# Side-chain swaps in a minibinder against an Actinomyces PadR protein

The target was the transcription regulator PadR N-terminal domain-containing protein from Actinomyces.

Target sequence: MTGPARASKTTAAGTAEPQLRKGALELAVLALVERAEPDGIYGGALIEELAAFPALAAPQGTVYPLLSRLRAVGVVETTWQESPSGPPRRYYLLTQAGRERLAAQRRVWLALSRDMTALLGGTTRPDRPARSTRSAQPGHPTRSPQATTRTTKEKTREHR

Starting binder: SREELRADLEENLRLAKRWADRVGRSNQREALAEVLRRFKRETDADPAEIDEIYEEIIREILR

The predicted pose of the binder on its target:
Amino acid sequence: MTGPARASKTTAAGTAEPQLRKGALELAVLALVERAEPDGIYGGALIEELAAFPALAAPQGTVYPLLSRLRAVGVVETTWQESPSGPPRRYYLLTQAGRERLAAQRRVWLALSRDMTALLGGTTRPDRPARSTRSAQPGHPTRSPQATTRTTKEKTREHR
Amino acid sequence: SREELRADLEENLRLAKRWADRVGRSNQREALAEVLRRFKRETDADPAEIDEIYEEIIREILR
């Protein structure tokens, strides 16, 4: 059941701090390797493809260690392809395990991105407005009203 | 490991030598040097260790 969560695939998740980008980068790399089937893609071309997506752009010092790790765990494989115009280059291809990992990561990412986009872009914030009522003690209404308005803006939620 | 690093580099260099031999090998050393430069860029390993392994392999495949 693949939901078409187009909004969750927008670049919102890819512009985050390095830790958020790291998870997206592996998925992006796997997706670009899949797009290059059946021929495969060499590292320099992969870096250029990533550069077309500014939130996913990454330098060779980040991309090559990632590819090396993916190769070490059997997610991608490599082949040397000969060229009339230059020495052979290393091309990357997905293994069977790599296709399964990409499919699983794609499903998780789309669901996560949809939910995070709704949460972060939603108009309703849980619990934020209810904190302002906490400064009023329920035991004694005869005291002069003293509002701690700066701590919170509102009341109403978790009174009882 | 170092043995895996050597095997990977050696495969690349032997293919590059075969390529150079087919296209007229006048720049065989240049082609192998380009392979080394790319290999160092593509591999997360000590460049000095890669250089040592390269020199060992070159002595074998060019002699």
């Amino acid at each position: 059941m693949t939901g078409p969560a187009r909004a969750s695939k927008t670049t919102a998740a890819g512009t985050a701090e390095p830790q958020l980008r790291k998870g997206a980068l592996e998925l992006a790399v796997l997706a670009l390797v899949e797009r290059a089937e059946p021929d495969g893609i060499y590292g320099g071309a992969l870096i250029e493809e990533l550069a077309a997506f500014p939130a996913l752009a990454a330098p060779q010092g980040t991309v090559y260690p990632l590819l090396s790790r993916l190769r070490a765990v059997g997610v991608v494989e490599t082949t040397w392809q000969e060229s009339p115009s230059g020495p052979p280059r290393r091309y990357y291809l997905l293994t069977q395990a790599g296709r399964e990992r990409l499919a699983a990561q794609r499903r998780v990412w789309l669901a996560l991105s949809r939910d995070m986009t709704a949460l972060l872009g939603g108009t309703t914030r849980p619990d934020r407005p209810a904190r302002s009522t906490r400064s009023a003690q329920p035991g004694h209404p005869t005291r002069s009203p003293q509002a701690t308005t700066r701590t919170t803006k509102e009341k109403t939620r978790e009174h009882r | 490991s170092r043995e895996e690093l050597r095997a990977d580099l050696e495969e690349n260099l032997r293919l590059a030598k075969r390529w150079a031999d087919r296209v007229g090998r006048s720049n065989q050393r240049e082609a192998l040097a380009e392979v080394l430069r790319r290999f160092k860029r593509e591999t997360d390993a000590d460049p000095a260790e890669i250089d040592e392994i390269y020199e060992e392999i070159i002595r074998e495949i060019l002699r």

None of these binders was made or assayed; every structure and every effect on binding is a computed prediction.

## Charged positions on the binder's helices

The first mutant changed aspartate 8 to methionine in helix 1 of the starting binder, which served as the initial baseline. Asp8 had formed salt bridges with the target's Arg71 and Arg90. Predicted binding was much weaker. The mutant could not be placed reliably on the target, so its contacts were unknown, but a neutral side chain probably left those arginines without a partner.

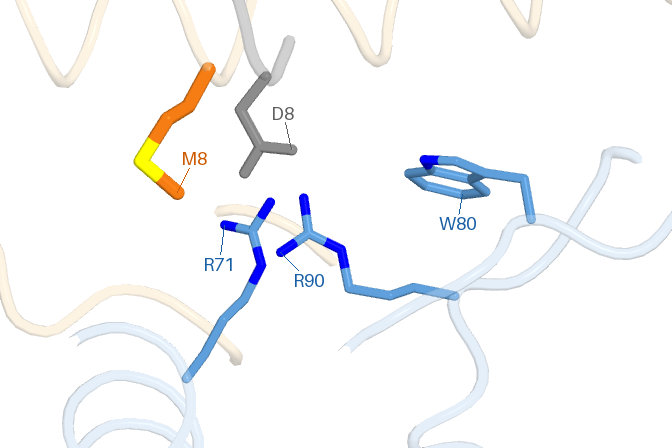
Aspartate 8 to methionine, with the old side chain in gray, the new one in orange, and the target's Arg71, Trp80 and Arg90 in blue. Here and below, any dashes link polar atoms that lie close in one sampled model; the text goes by what most predictions agree on, which may be fewer bonds.

In helix 2, the next swap was glutamate 42 to tyrosine. Glu42 had rested against the target's Tyr64 and paired with its Arg90. The predicted effect was strongly negative, and no dependable bound arrangement emerged. The ring may have been too bulky for this site, besides lacking the charge.

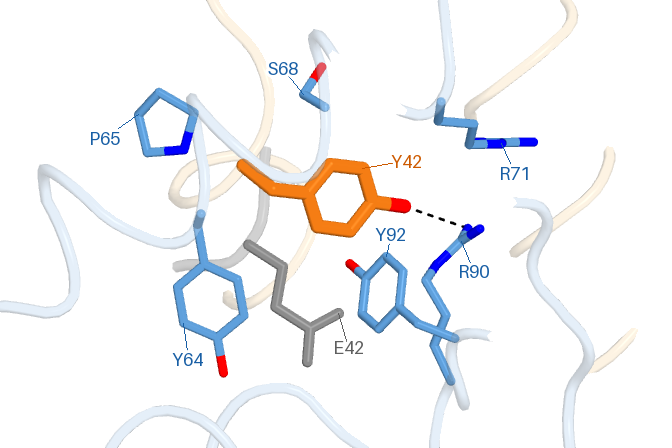
Glutamate 42 to tyrosine, among target residues including Tyr64, Ser68, Arg71 and Arg90.

Changing glutamate 42 to glutamine kept the side chain's length but removed its charge beside the target's Tyr64 and Arg90. Predicted binding was weaker, though the drop was smaller than with tyrosine. The binder's placement was again uncertain. An amide can form hydrogen bonds but no salt bridge, which plausibly accounted for the loss.

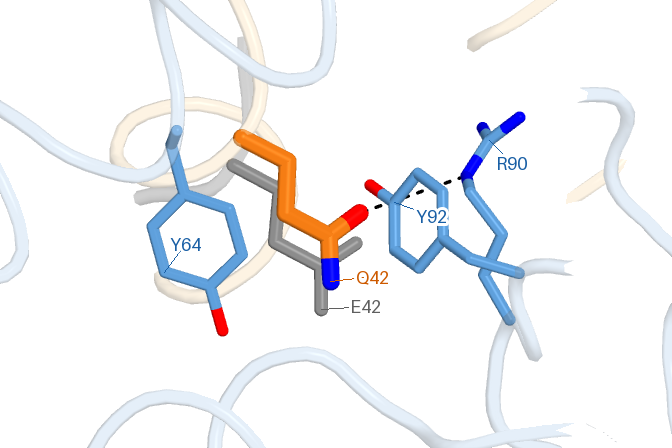
Glutamate 42 to glutamine, with the target's Tyr64, Arg90 and Tyr92.

The complementary swap, glutamate 42 to aspartate, kept the charge that had paired with the target's Arg90 and shortened the side chain by one carbon. It had a large negative predicted effect and yielded no trustworthy complex. In this baseline, charge alone was apparently insufficient, perhaps because the shorter acid could not reach its partner comfortably.

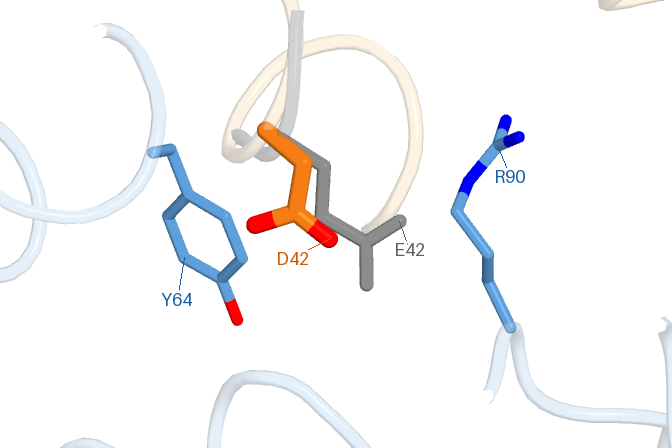
Glutamate 42 to aspartate, with the mutant overlaid on the earlier design's pose beside the target's Tyr64 and Arg90.

Back in helix 1, a mutant changed arginine 22 to lysine. Arg22 had made a salt bridge with the target's Glu82. The predicted effect was negative, and the mutant's position on the target was unresolved. Lysine is also positive, but it may have been a poor substitute for arginine's longer reach and broad hydrogen-bonding group in that pairing.

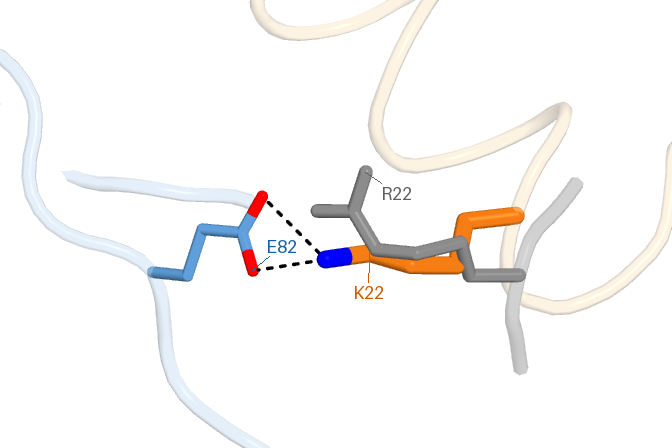
Arginine 22 to lysine, with the target's Glu82.

## The binder's loop and its flanking helices

The swap of arginine 25 to alanine fell in the binder's loop, where Arg25 had no persistent contact with the target. Predicted binding became much stronger. Ala25 made no lasting contact either, but the interface adjusted elsewhere. The binder's Asp8 gained a hydrogen bond to the target's Trp80, and its Leu15 and Val35 settled against the target's Pro88 and Pro87, respectively. The binder's Trp19 lost contact with Pro88.

No direct contact explained the gain, although a small, neutral loop residue may have let the helices seat better. Ala25 was carried forward in the new baseline.

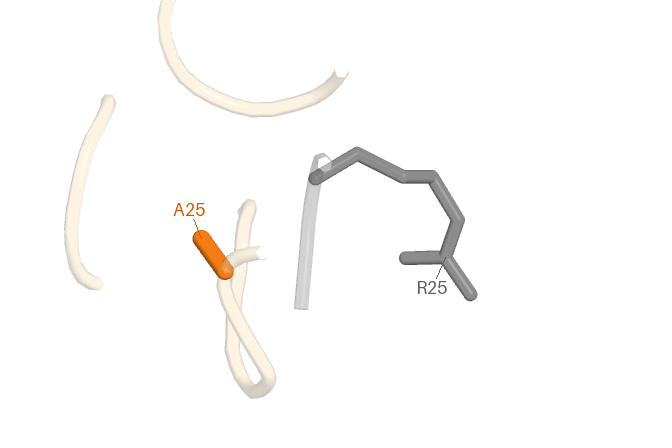
Arginine 25 to alanine, with no target residue near enough to be drawn.

Next came aspartate 8 to glutamate, lengthening the acid that now engaged the target's Arg71, Arg90 and Trp80. The predicted effect was strongly negative. The modelled complex was too uncertain to read contacts from. Since the charge was unchanged, the result suggested that this site also depended on exactly where the carboxylate sat.

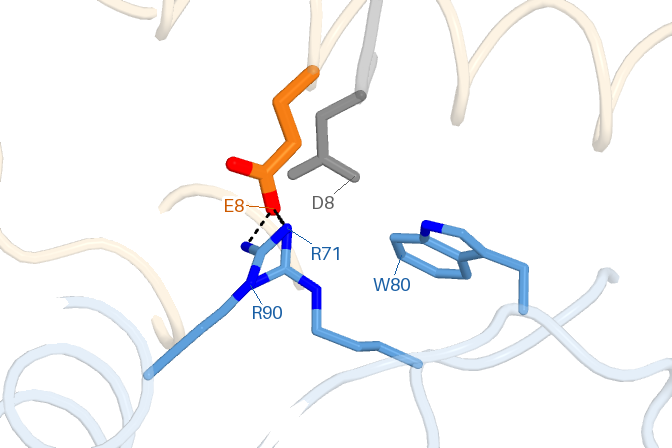
Aspartate 8 to glutamate, with the target's Arg71, Trp80 and Arg90.

Another helix 1 mutant changed leucine 15 to phenylalanine. Leu15 had nestled against the target's Trp80 and Pro88. Predicted binding weakened sharply, and the binder found no well-defined placement. Both side chains are hydrophobic, so the likely problem was fitting a larger, rigid ring into a space suited to leucine.

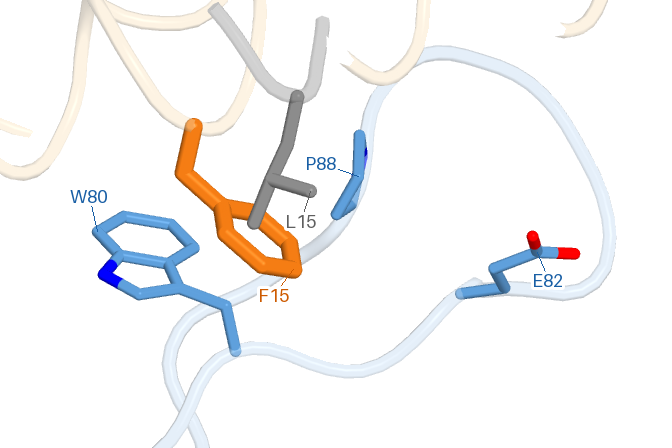
Leucine 15 to phenylalanine, with the target's Trp80, Glu82 and Pro88.

In helix 2, swapping arginine 38 to isoleucine removed a positive charge that had sat close to the target's positive Arg89. Predicted binding was far weaker. Ile38 had no consistent target contact. The binder's Trp19 gained packing against the target's Glu82 and Pro88 but lost its hydrogen bond to the Gly86 backbone, and the binder's Asp8 lost its hydrogen bond to the target's Trp80. Any relief of repulsion seemed to be outweighed, possibly because a shorter, beta-branched residue altered how the helices sat.

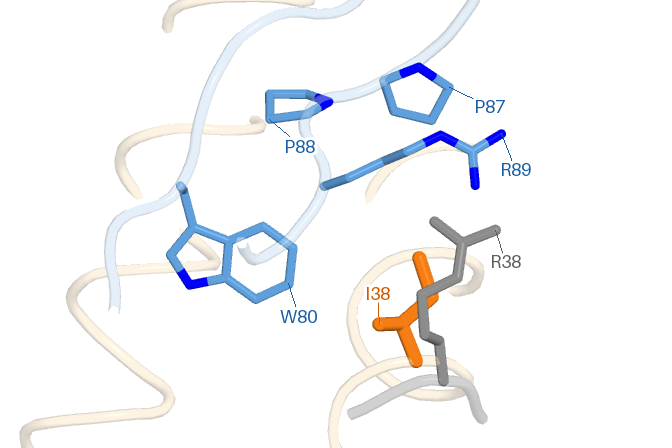
Arginine 38 to isoleucine, with the target's Trp80, Pro87, Pro88 and Arg89.

One helical turn along, the swap was arginine 41 to tyrosine. In the starting complex and the baseline alike, Arg41 had lain against the target's Gln60 and Tyr64. A large negative predicted effect followed. Tyr41 touched only Tyr64. The binder's Trp19, Arg38 and Glu42 gained packing against the target's Pro88, Arg89 and Arg90, respectively, but its Asp8 lost the hydrogen bond to Trp80 and its Val35 left Pro87. The added packing apparently could not repay the loss of contacts that had arrived with Ala25.

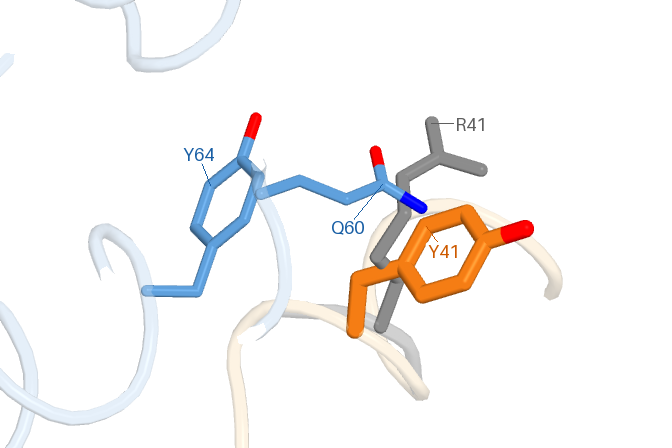
Arginine 41 to tyrosine, with the target's Gln60 and Tyr64.

## Helix 1 along the target's Trp80 and Glu82

The following mutant changed asparagine 12 to leucine, where the polar Asn12 had leaned on the target's Trp80. The predicted effect was positive. Leu12 kept that contact and also reached the target's Pro88. A hydrophobic side chain of similar size probably matched the tryptophan and proline rings better than an amide, which is costly to remove from water. Leu12 joined Ala25 in the baseline.

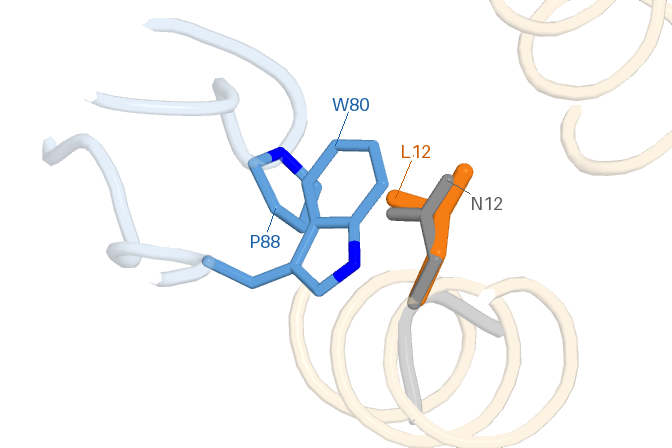
Asparagine 12 to leucine, with the target's Trp80 and Pro88.

The next swap was arginine 22 to histidine. In this baseline, Arg22 only grazed the target's Ser83 and no longer paired with its Glu82. Predicted binding was essentially unchanged, and the swap was not kept. His22 made no stable target contact. The contrast with the earlier lysine mutant probably reflected context, since there was now no salt bridge at this position to disturb.

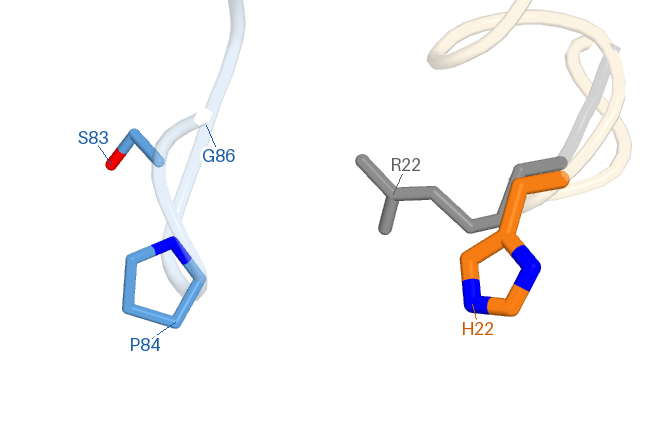
Arginine 22 to histidine, with the target's Ser83, Pro84 and Gly86.

Changing arginine 18 to asparagine removed the binder residue that now formed the salt bridge with the target's Glu82. The predicted effect was about neutral, and the baseline retained Arg18. Asn18 did not engage the target in any sustained way. The bridge therefore seemed to contribute little here, as is common for ion pairs that compete with water.

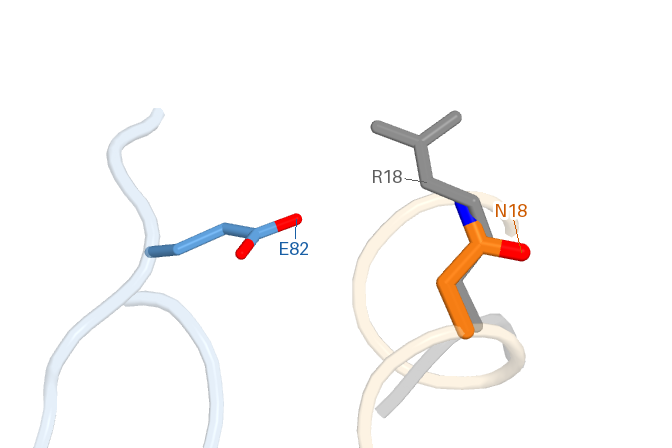
Arginine 18 to asparagine, with the target's Glu82.

A further mutant changed leucine 12 to arginine, replacing the side chain that lay against the target's Trp80 and Pro88. Predicted binding was much weaker. Arg12 still touched Trp80 but brought its charge near the target's Arg90, and the binder shifted. Its Asp8 lost the salt bridge to the target's Arg71 and its hydrogen bonds to Trp80. Meanwhile, the binder's Trp19 met Pro88, and its Arg38 hydrogen-bonded to the target's Pro87 backbone and lay along Arg89. Repulsion from Arg90 plausibly pushed helix 1 out of its favored position.

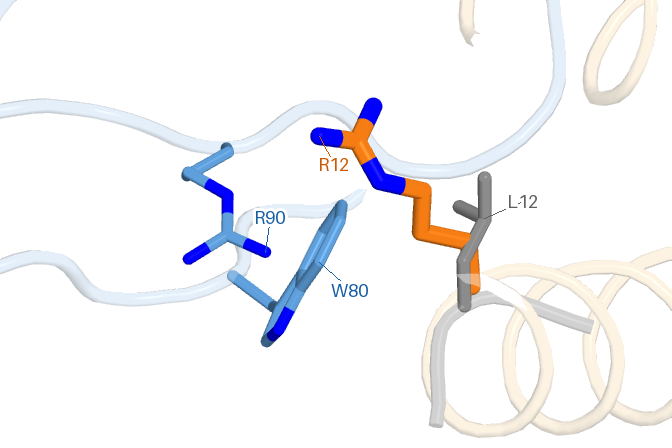
Leucine 12 to arginine, with the old binder overlaid on the new pose beside the target's Trp80 and Arg90.

The swap of aspartate 8 to leucine replaced a residue that paired with the target's Arg71 and Arg90 and made backbone and side-chain hydrogen bonds with its Trp80. The predicted effect was heavily negative. Leu8 preserved the backbone hydrogen bond and packed against Trp80 and Arg90, but the salt bridges and side-chain hydrogen bond were gone. Together with the methionine and glutamate mutants, this pointed to a need for both negative charge and short reach.

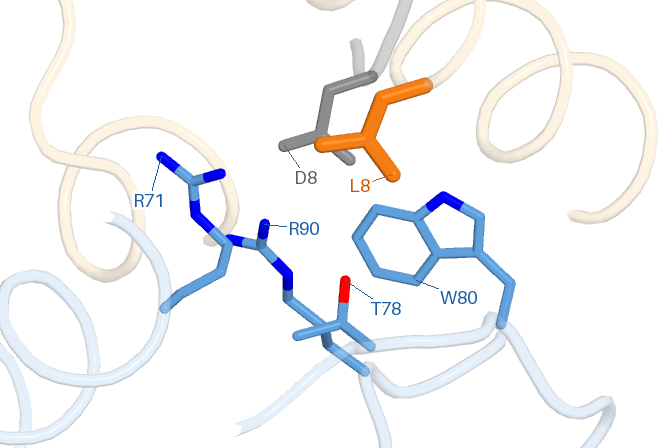
Aspartate 8 to leucine, with the target's Arg71, Thr78, Trp80 and Arg90.

## Helix 2 near the target's Arg89 and Tyr64

On helix 2, a mutant changed arginine 38 to tryptophan. Arg38 had remained close to the like-charged Arg89 of the target. Predicted binding came out weaker, even though Trp38 packed against the target's Pro87 and Arg89. These contacts did not explain the decline. As with isoleucine, removing an apparent charge conflict brought no net benefit.

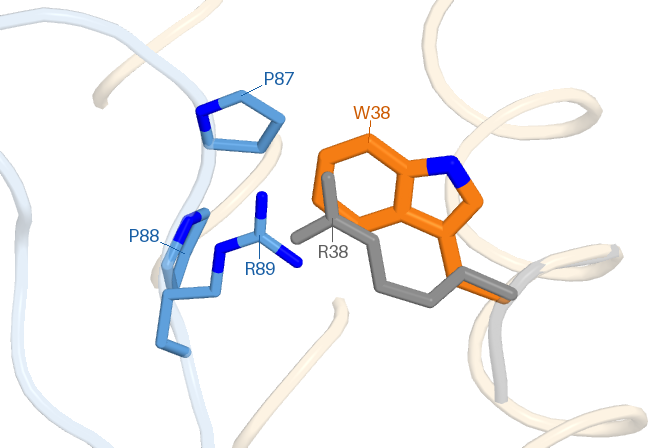
Arginine 38 to tryptophan, with the target's Pro87, Pro88 and Arg89.

The swap of glutamate 42 to aspartate then recurred in the baseline carrying Leu12 and Ala25. Here Glu42 had packed against and hydrogen-bonded to the target's Tyr64, with no bridge to Arg90. Predicted binding stayed about level, so Glu42 remained.

Asp42 touched Tyr64 and Arg90, formed a salt bridge with the latter, and made a backbone hydrogen bond to the target's Ser68. The binder's Thr43 also hydrogen-bonded to Arg90, and its Arg38 was no longer close to the target's Arg89. These changes may have offset the lost hydrogen bond to Tyr64. The same swap had been very costly in the starting binder, suggesting that tolerance for a shorter acid depended on how the rest of the binder was seated.

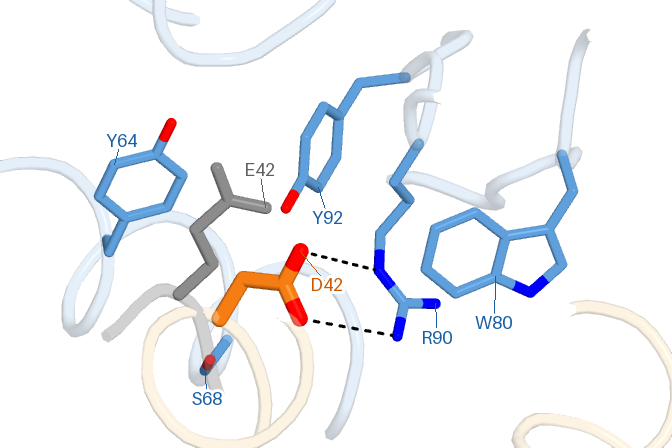
Glutamate 42 to aspartate, among target residues including Tyr64, Ser68 and Arg90.

## The whole interface

The best design carried two swaps, arginine 25 to alanine and asparagine 12 to leucine, and its predicted binding was much stronger than that of the starting binder. Its interface was modelled with confidence.

Final binder: SREELRADLEELLRLAKRWADRVGASNQREALAEVLRRFKRETDADPAEIDEIYEEIIREILR

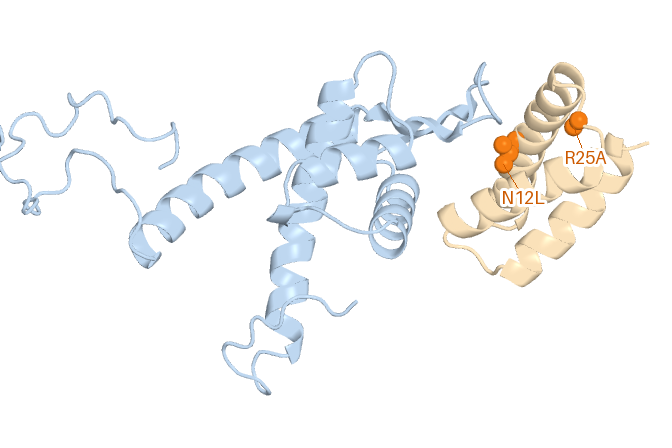
The whole final complex, with the target in pale blue, the binder in pale orange, and the side chains that differ from the start as orange spheres.

The predictions favored a binder that covered the target's Trp80, Pro87 and Pro88 with well-fitted, mostly nonpolar side chains. The binder's Leu12 and Leu15 spanned Trp80 and Pro88, supported by its Glu11 and Phe39 on Trp80, Ala16 on Pro88, and Trp19 and Val35 on Pro87. Trp19 also hydrogen-bonded to the target's Gly86 backbone. Those supporting residues were never swapped, so their individual importance remained unknown.

Beside this patch, the predictions favored aspartate at binder position 8, where a short acid could engage the target's Arg71, Arg90 and Trp80 together. On the rest of the binder, they favored alanine at loop position 25, arginine over the replacements tried at 38 and 41, and an acid at 42, with glutamate the safer choice across baselines. Positions 18 and 22 each tolerated a swap in the final baseline.

The changes to avoid, by these predictions, were a neutral or longer side chain at binder position 8, a positive charge at 12, an aromatic ring at 15 or 41, and an uncharged residue at 42.